The target is glycine cleavage system H protein from Paenibacillaceae.

Target sequence: MNQGEEIRYSEEHTWVRQEGKRVRLGMTDFAQNELGDIVFVELPETGDALKAGEPFGSVESIKSVTELYSPVSGKVVETNRALLELPGQVNLTPYASWMVVVELADPSELDKLWSKAKYEETFGTEEQ

Starting nanobody, numbered sequentially along its chain: EVQLVESGGGLVQAGGSLRLSCVASGINLDEYLLAWYRQPPGNERDWVATIAGDQTAYADSVKGRFTVSRDNAKNTLYLQMNSLEPEDTATYYCWDQEANIWGQGTLVTVSS

Predicted complex (target, then binder):
Amino acid sequence: MNQGEEIRYSEEHTWVRQEGKRVRLGMTDFAQNELGDIVFVELPETGDALKAGEPFGSVESIKSVTELYSPVSGKVVETNRALLELPGQVNLTPYASWMVVVELADPSELDKLWSKAKYEETFGTEEQ
Amino acid sequence: EVQLVESGGGLVQAGGSLRLSCVASGINLDEYLLAWYRQPPGNERDWVATIAGDQTAYADSVKGRFTVSRDNAKNTLYLQMNSLEPEDTATYYCWDQEANIWGQGTLVTVSS
Repeated sequence: MNQGEEIRYSEEHTWVRQEGKRVRLGMTDFAQNELGDIVFVELPETGDALKAGEPFGSVESIKSVTELYSPVSGKVVETNRALLELPGQVNLTPYASWMVVVELADPSELDKLWSKAKYEETFGTEEQ
Repeated sequence: EVQLVESGGGLVQAGGSLRLSCVASGINLDEYLLAWYRQPPGNERDWVATIAGDQTAYADSVKGRFTVSRDNAKNTLYLQMNSLEPEDTATYYCWDQEANIWGQGTLVTVSS
């Protein structure tokens, strides 16, 4: 069993996949399901700084606009520009639809994040 | 170990057609998002086309002329390019979202 790409979760519905000194960030299945069809995604540019607890982008569904909050601090080293062209991929494959890759300034910020079990216990309906 | 290899580029006259291939090894190209990008000489890499599951999207400059498709049995992504214009001259790259990797590129030159 391989657990090398353990996904962690924020209370603000951002998932985090660690890849060495870098992480990928995206939106959880629970959050995309609550929002409905996503029609627009706004993401930071390569080189932008993120700060834990602050917005790094936004998504727009037919119902609302929601800010994306970063669970980590660091520098954006990649932005998934394909999501700007096919934003509905966040709905269809949320965990393959990474939004940014961040080079961590403070890896200890990952210790505050939730396991899948804690996340699902708290929000309760993701696998339905 | 994970590799994408583009092929099918070459010199073609304006109005002509060309089919590019991108063969993947070390990964499967099933339901994941795959894209073609191109880098014109002296310019930045631009998005061309994306395929994800049954969905496709195209840059405005290529709509109606280019078609992206996938053959999962051959683990291959295709770009059919018709009605080529000199402005389509570029090195074409395929990209796999899941692995976040690029191919080496294949050069397409469209002469007027």

All structures and effects described here are computed predictions about the interface, not measurements.

What happens when the nanobody's Ala52 goes to Val and Asn100 to Ser?

Prediction: The mutant binds more weakly than its parent, the best design so far. In the parent, Ala52 in CDR2 rests against target Gln89, while Asn100 in CDR3 hydrogen-bonds to target Glu78 and lies against Trp98. The mutant has no reliable pose. Valine may crowd its site, or serine may fall short of Glu78.

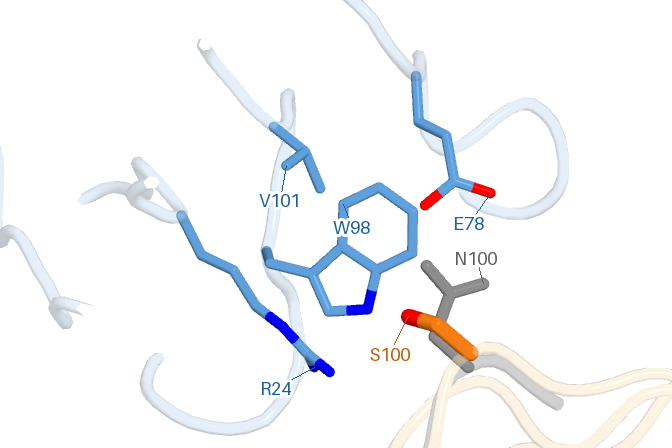
Asn100 to Ser near target Arg24, Glu78 and Trp98, overlaid on the parent's pose, with the old side chain gray, the new one orange and target residues blue. Here and below, any dashes link polar atoms that lie close in one sampled model; the description keeps to bonds found in a majority of the models.

What about Ala52 to Ser alone?

Prediction: Binding is about the same. Serine only grazes target Gln89, where alanine packed against it, so the added hydroxyl seems tolerated without being useful. The parent keeps Ala52.

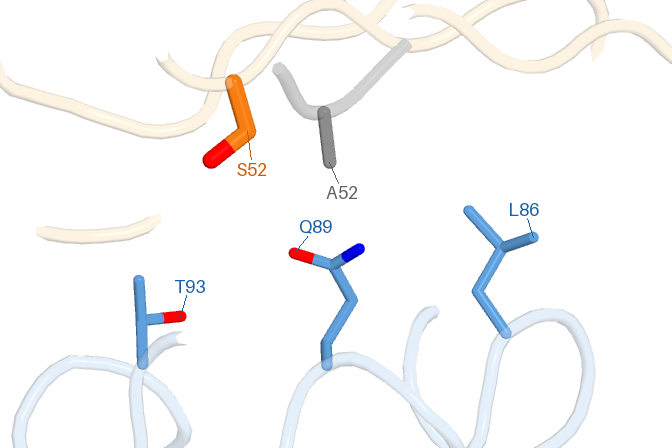
Ala52 to Ser near target Leu86, Gln89 and Thr93.

How does Ala52 to Thr fare with Asn100 to Tyr?

Prediction: This pair binds more weakly. No dependable pose shows what becomes of the contacts with target Gln89, Glu78 and Trp98. Threonine branches close to the backbone, as valine does, and tyrosine is much larger than asparagine, so either could fit poorly.

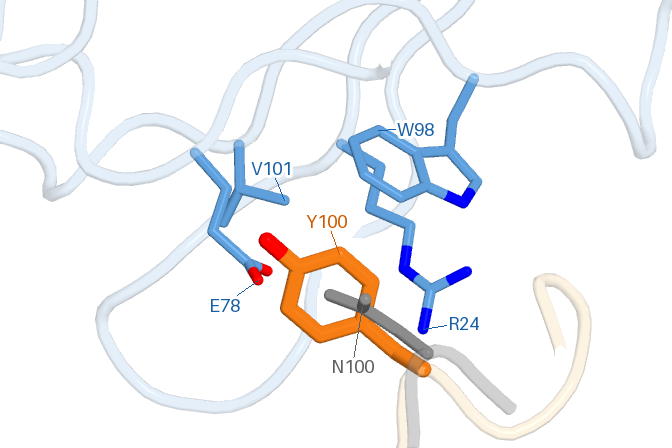
Asn100 to Tyr, overlaid on the parent's pose, near target Arg24, Glu78 and Trp98.

What follows from Ala57 to Ile and Gln97 to Trp?

Prediction: Binding is far weaker, and the mutant cannot be placed with confidence. The parent's Ala57 in CDR2 touches target Leu86. Its Gln97 in CDR3 hydrogen-bonds to target Asn80 and the backbone of Ala96, and meets Trp98 through both packing and its own backbone. A bulky indole probably cannot reproduce that network, though Ile57 may also contribute.

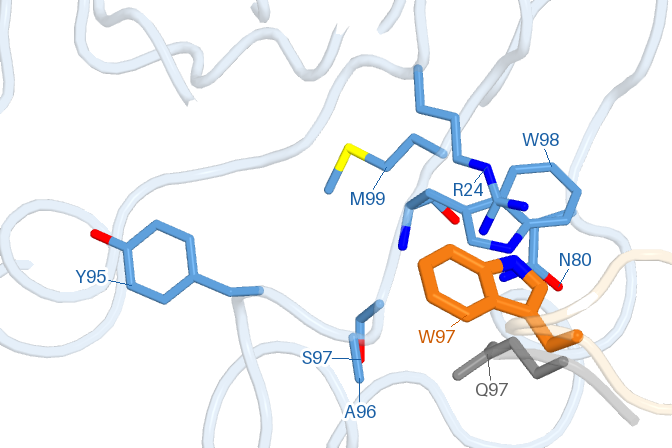
Gln97 to Trp, overlaid on the parent's pose, among target Asn80, Ala96 and Trp98.

And if Gln97 to Trp comes with Gln55 to Ser?

Prediction: Again the mutant binds far more weakly, with no trustworthy pose. Serine may be too short to keep the hydrogen bond from Gln55 in CDR2 to target Gln89. Trp97 is common to this mutant and the previous one, which makes it the likelier cause, though it is never tested alone.

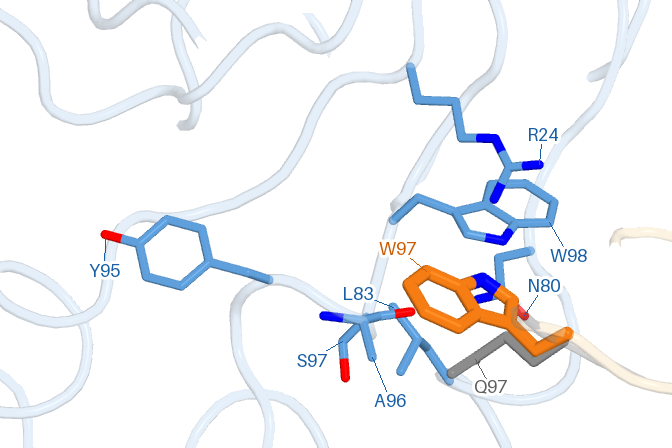
Gln97 to Trp, overlaid on the parent's pose, near target Asn80, Leu83, Ala96 and Trp98.

What do Leu33 to Phe and Thr50 to Ser do?

Prediction: Together they make binding much weaker. In the parent, Leu33 in CDR1 sits against target Ala82, in a helix, and Thr50 in CDR2 against Leu86. The mutant's placement is uncertain. A rigid ring and the loss of threonine's methyl group could each disturb this nonpolar packing.

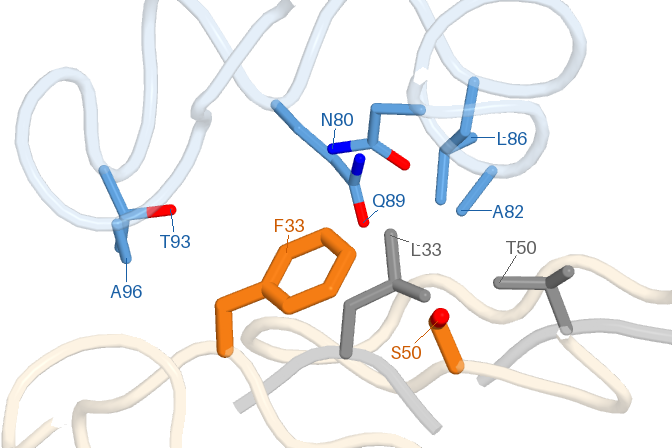
Leu33 to Phe and Thr50 to Ser near target Ala82, Leu86 and Gln89.

What is the effect of Leu33 to Met?

Prediction: The mutant binds more tightly. Met33 lies against target Gln89 instead of Ala82, and the nanobody shifts. In its framework, Tyr37 gains a hydrogen bond to target Glu78, Asp46 forms a salt bridge with Arg81, and Trp47 moves from Glu85 to Arg81. Thr50 leaves target Leu86, and Gln97 loses its bond to Asn80. Methionine's flexible, unbranched chain may permit this seating. The mutant becomes the parent.

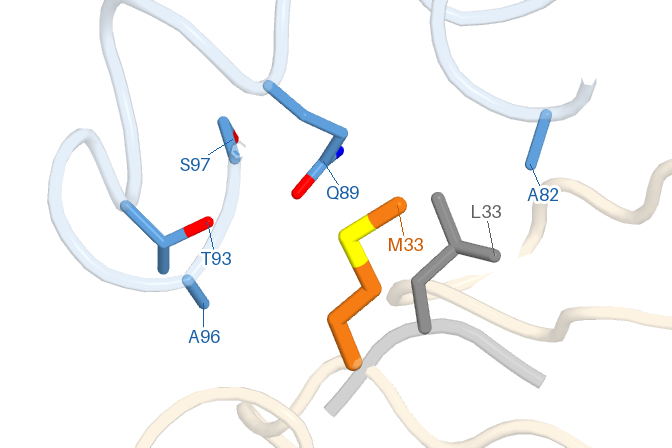
Leu33 to Met near target Ala82, Gln89 and Ala96.

What comes of Tyr32 to Met with Gln97 to Asn?

Prediction: Binding is tighter, and both mutations carry forward. Position 32 in CDR1 has no lasting target contact before or after. Gln97 hydrogen-bonded only to target Trp98, whereas the shorter Asn97 also bonds to Asn80 and the backbone of Ala96. The pose moves, bringing Met33 onto target Leu83, Trp47 onto Glu85 and Thr50 onto Leu86, while the Tyr37 and Asp46 bonds are lost. This mutant alone cannot show which mutation matters.

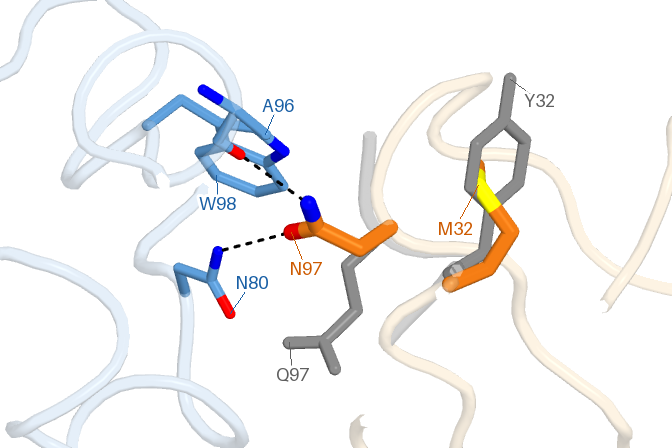
Gln97 to Asn and Tyr32 to Met near target Asn80, Ala96 and Trp98, with the parent overlaid on the new pose.

How about Asn97 to Phe and Glu98 to Asp?

Prediction: Far weaker binding results, and no clear pose emerges. Phenylalanine's side chain cannot make Asn97's hydrogen bonds. In the parent, neighbouring Glu98 forms a salt bridge with target Arg17 and bonds through its backbone to Arg24. Aspartate keeps the charge but may lack the reach.

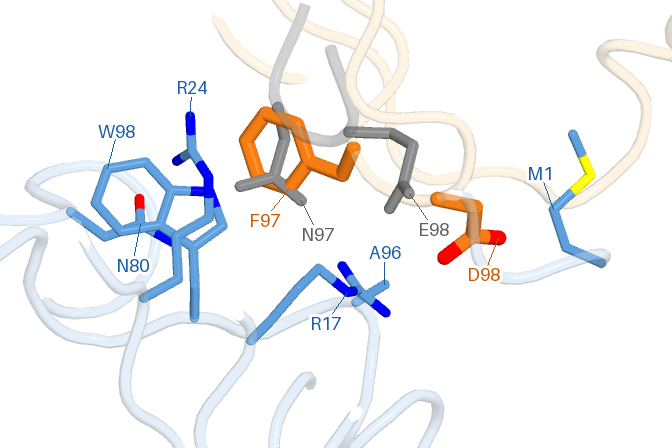
Asn97 to Phe and Glu98 to Asp near target Arg17, Arg24, Asn80 and Trp98.

What if Asn97 goes back to Gln?

Prediction: Binding is essentially unchanged, and Asn97 stays. Glutamine keeps a hydrogen bond to target Trp98 and adds one from its backbone to Arg17, but gives up Asn80 and Ala96. As the pose shifts, Tyr37 regains target Glu78. Either amide appears to serve, which suggests that Met32 had a share in the earlier gain, although its contacts do not explain how.

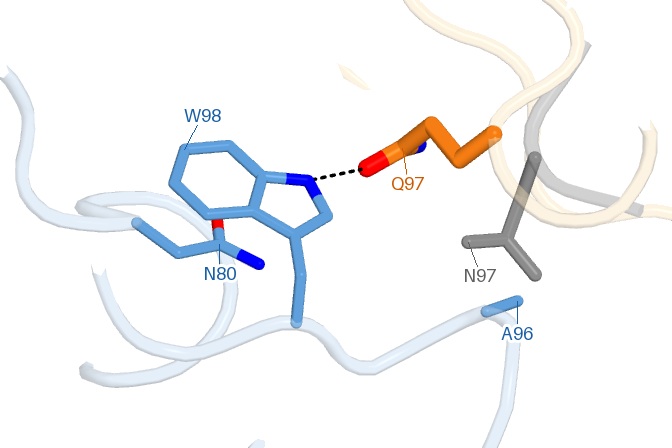
Asn97 to Gln near target Asn80, Ala96 and Trp98, with the parent overlaid on the new pose.

Where does Ala52 to Gly lead?

Prediction: It leads to weaker binding. A backbone hydrogen bond to target Gln89 replaces alanine's packing, and Met33 also reaches Gln89, but Trp47 loses target Arg81. The missing methyl group, or a floppier CDR2, may cost more than the new bond returns.

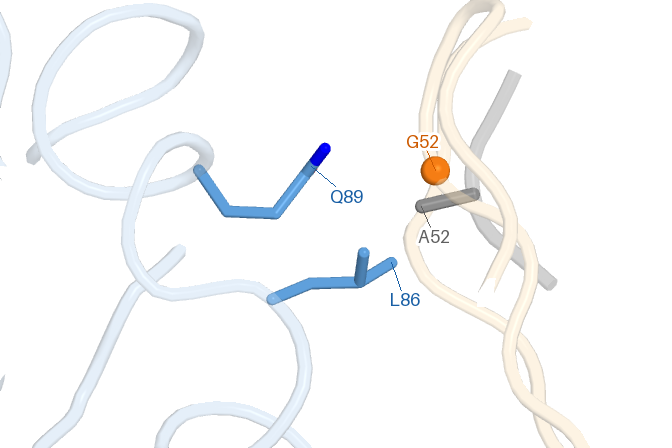
Ala52 to Gly beside target Leu86 and Gln89.

What changes with Ala99 to Arg and Asn100 to Met?

Prediction: The mutant binds about as tightly as the parent, which is retained. Ala99 in CDR3 only brushes target Arg24, and Arg99 finds no stable partner. Met100 trades asparagine's contacts with target Glu78 and Trp98 for packing on the strand residues Arg17, Glu19 and Arg24. The nanobody shifts, recovering the Tyr37 and Asp46 bonds but losing contacts with target Leu83, Glu85 and Leu86. These exchanges seem to cancel.

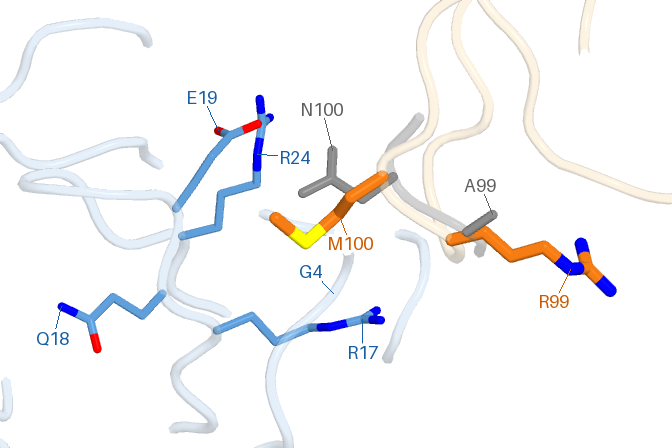
Asn100 to Met and Ala99 to Arg near target Arg17, Glu19 and Arg24, with the parent overlaid on the new pose.

How does Asn100 to Trp compare?

Prediction: This mutant binds more weakly. Tryptophan lies against target Arg17, Arg24 and Trp98 but drops the hydrogen bond to Glu78. The pose changes, giving framework Lys63 a salt bridge with target Glu85 while Met33, Trp47 and Thr50 lose packing. Methionine caused similar losses without weakening the prediction, so the contacts leave the difference unexplained. A rigid ring may simply be harder to accommodate.

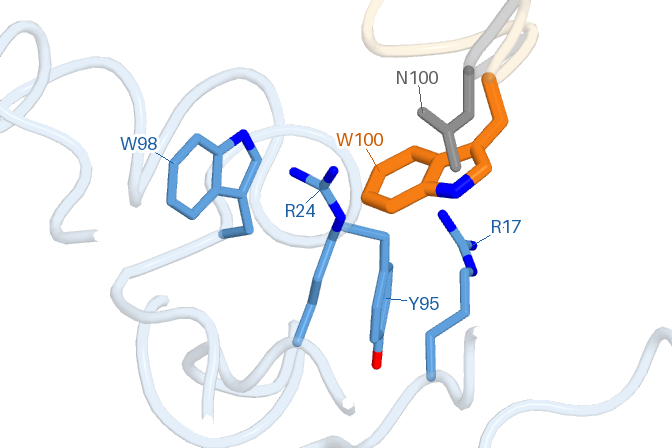
Asn100 to Trp near target Arg17, Arg24 and Trp98, with the parent overlaid on the new pose.

What do Glu31 to Asp and Trp95 to Val bring?

Prediction: They bring tighter binding, and this mutant becomes the parent. Neither residue at position 31 in CDR1 touches the target consistently. Trp95 in CDR3 packed against target Ala82 and Trp98, and Val95 keeps neither contact. The nanobody settles differently: Met33 moves from target Leu83 to Gln89 and Ala96, and Tyr37 bonds to Glu78, while Trp47 leaves Glu85 and Thr50 leaves Leu86. Removing the large ring may allow this fit, but the two mutations are not tested separately.

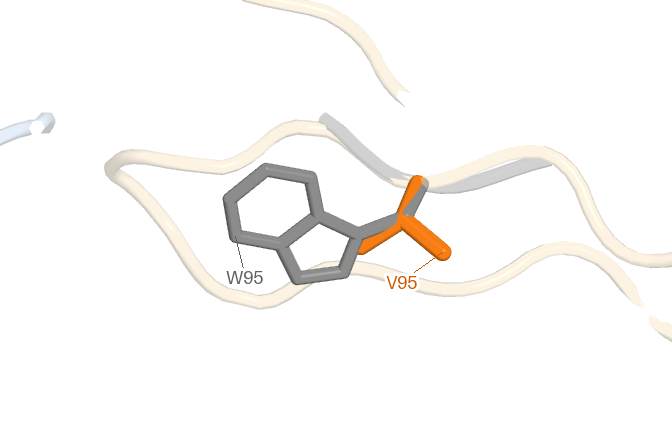
Trp95 to Val, with the parent overlaid on the new pose and no target residue close enough to draw.

What happens with Gln55 to Tyr and Glu98 to Trp?

Prediction: The mutant binds far more weakly and has no convincing pose. The parent's Gln55 packs against target Leu86 and hydrogen-bonds to Gln89. Its Glu98 lies against target Tyr95 and Ala96, with a backbone bond to Arg17. Either aromatic replacement could be too bulky, and Trp98 in the nanobody also removes a negative charge near the target's arginines.

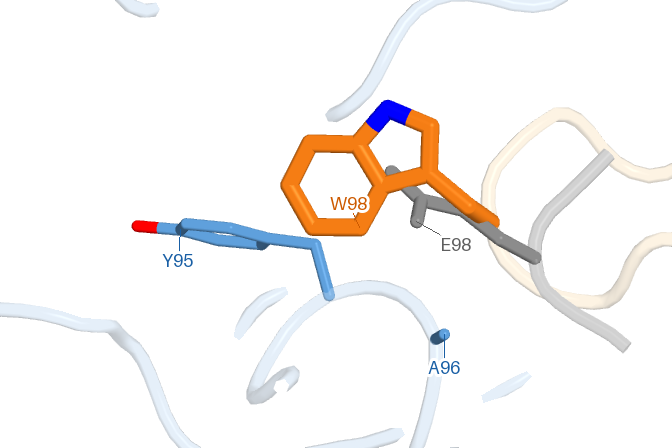
Glu98 to Trp beside target Tyr95 and Ala96.

And Ala52 to Lys?

Prediction: Binding becomes much weaker, with no pose that can be relied on. A long, charged side chain replaces the methyl group against target Gln89. Taken with the other mutants at this position, that suggests a snug site with room for little more than alanine or serine.

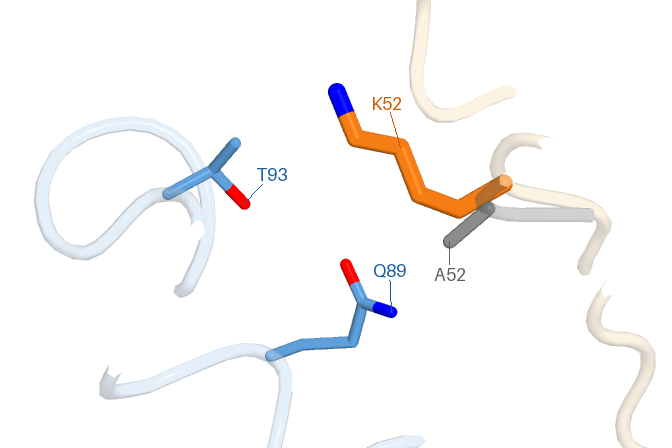
Ala52 to Lys near target Gln89 and Thr93.

Which design comes out best, and what does this target want from a binder?

The best design carries Glu31 to Asp, Tyr32 to Met, Leu33 to Met, Trp95 to Val and Gln97 to Asn. It is predicted to bind far more tightly than the starting nanobody, with moderate confidence in its modelled interface.

Final sequence: EVQLVESGGGLVQAGGSLRLSCVASGINLDDMMLAWYRQPPGNERDWVATIAGDQTAYADSVKGRFTVSRDNAKNTLYLQMNSLEPEDTATYYCVDNEANIWGQGTLVTVSS

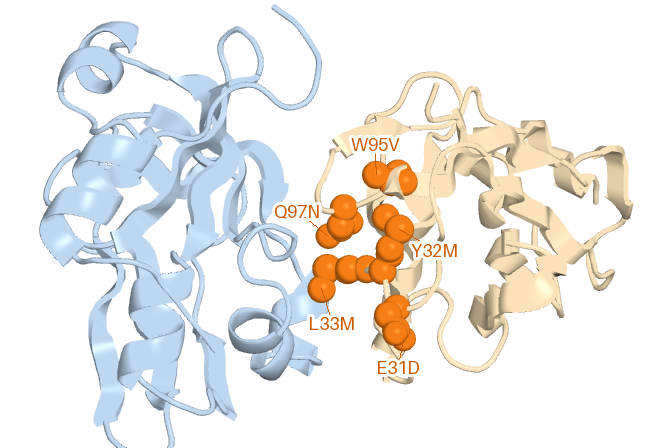
The whole final complex, with the target pale blue, the nanobody pale orange and side chains that differ from the start as orange spheres.

The predictions favor compact or flexible side chains against the target's surface from Ala82 to Gln89. Methionine at nanobody position 33, against target Gln89 and Ala96, is the only gain traced to a single mutation. Position 52 suits alanine or serine. Thr50, Gln55 and Ala57 cover target Ala82, Glu85 and Leu86, with Gln55 also bonding to Gln89.

In CDR3, the predictions favor an amide at 97 to hydrogen-bond near target Ala96 and Trp98, and keeping Glu98 and Asn100 beside target Arg17, Glu19 and Arg24. Position 95 does not need a large ring. The framework contributes too: Tyr37 bonds to target Glu78, Trp47 packs on Arg81 and Ala82, and Asp46 and Lys63 pair with Arg81 and Glu85. Nanobody Arg45 remains close to the like-charged target Arg24, a possible repulsion that goes untested.

The predictions disfavor glycine or lysine at 52 and tryptophan at 100. Every mutant that introduces an aromatic ring at 33, 55, 97 or 98 is also predicted to bind far more weakly, though each carries a second mutation that may share the responsibility.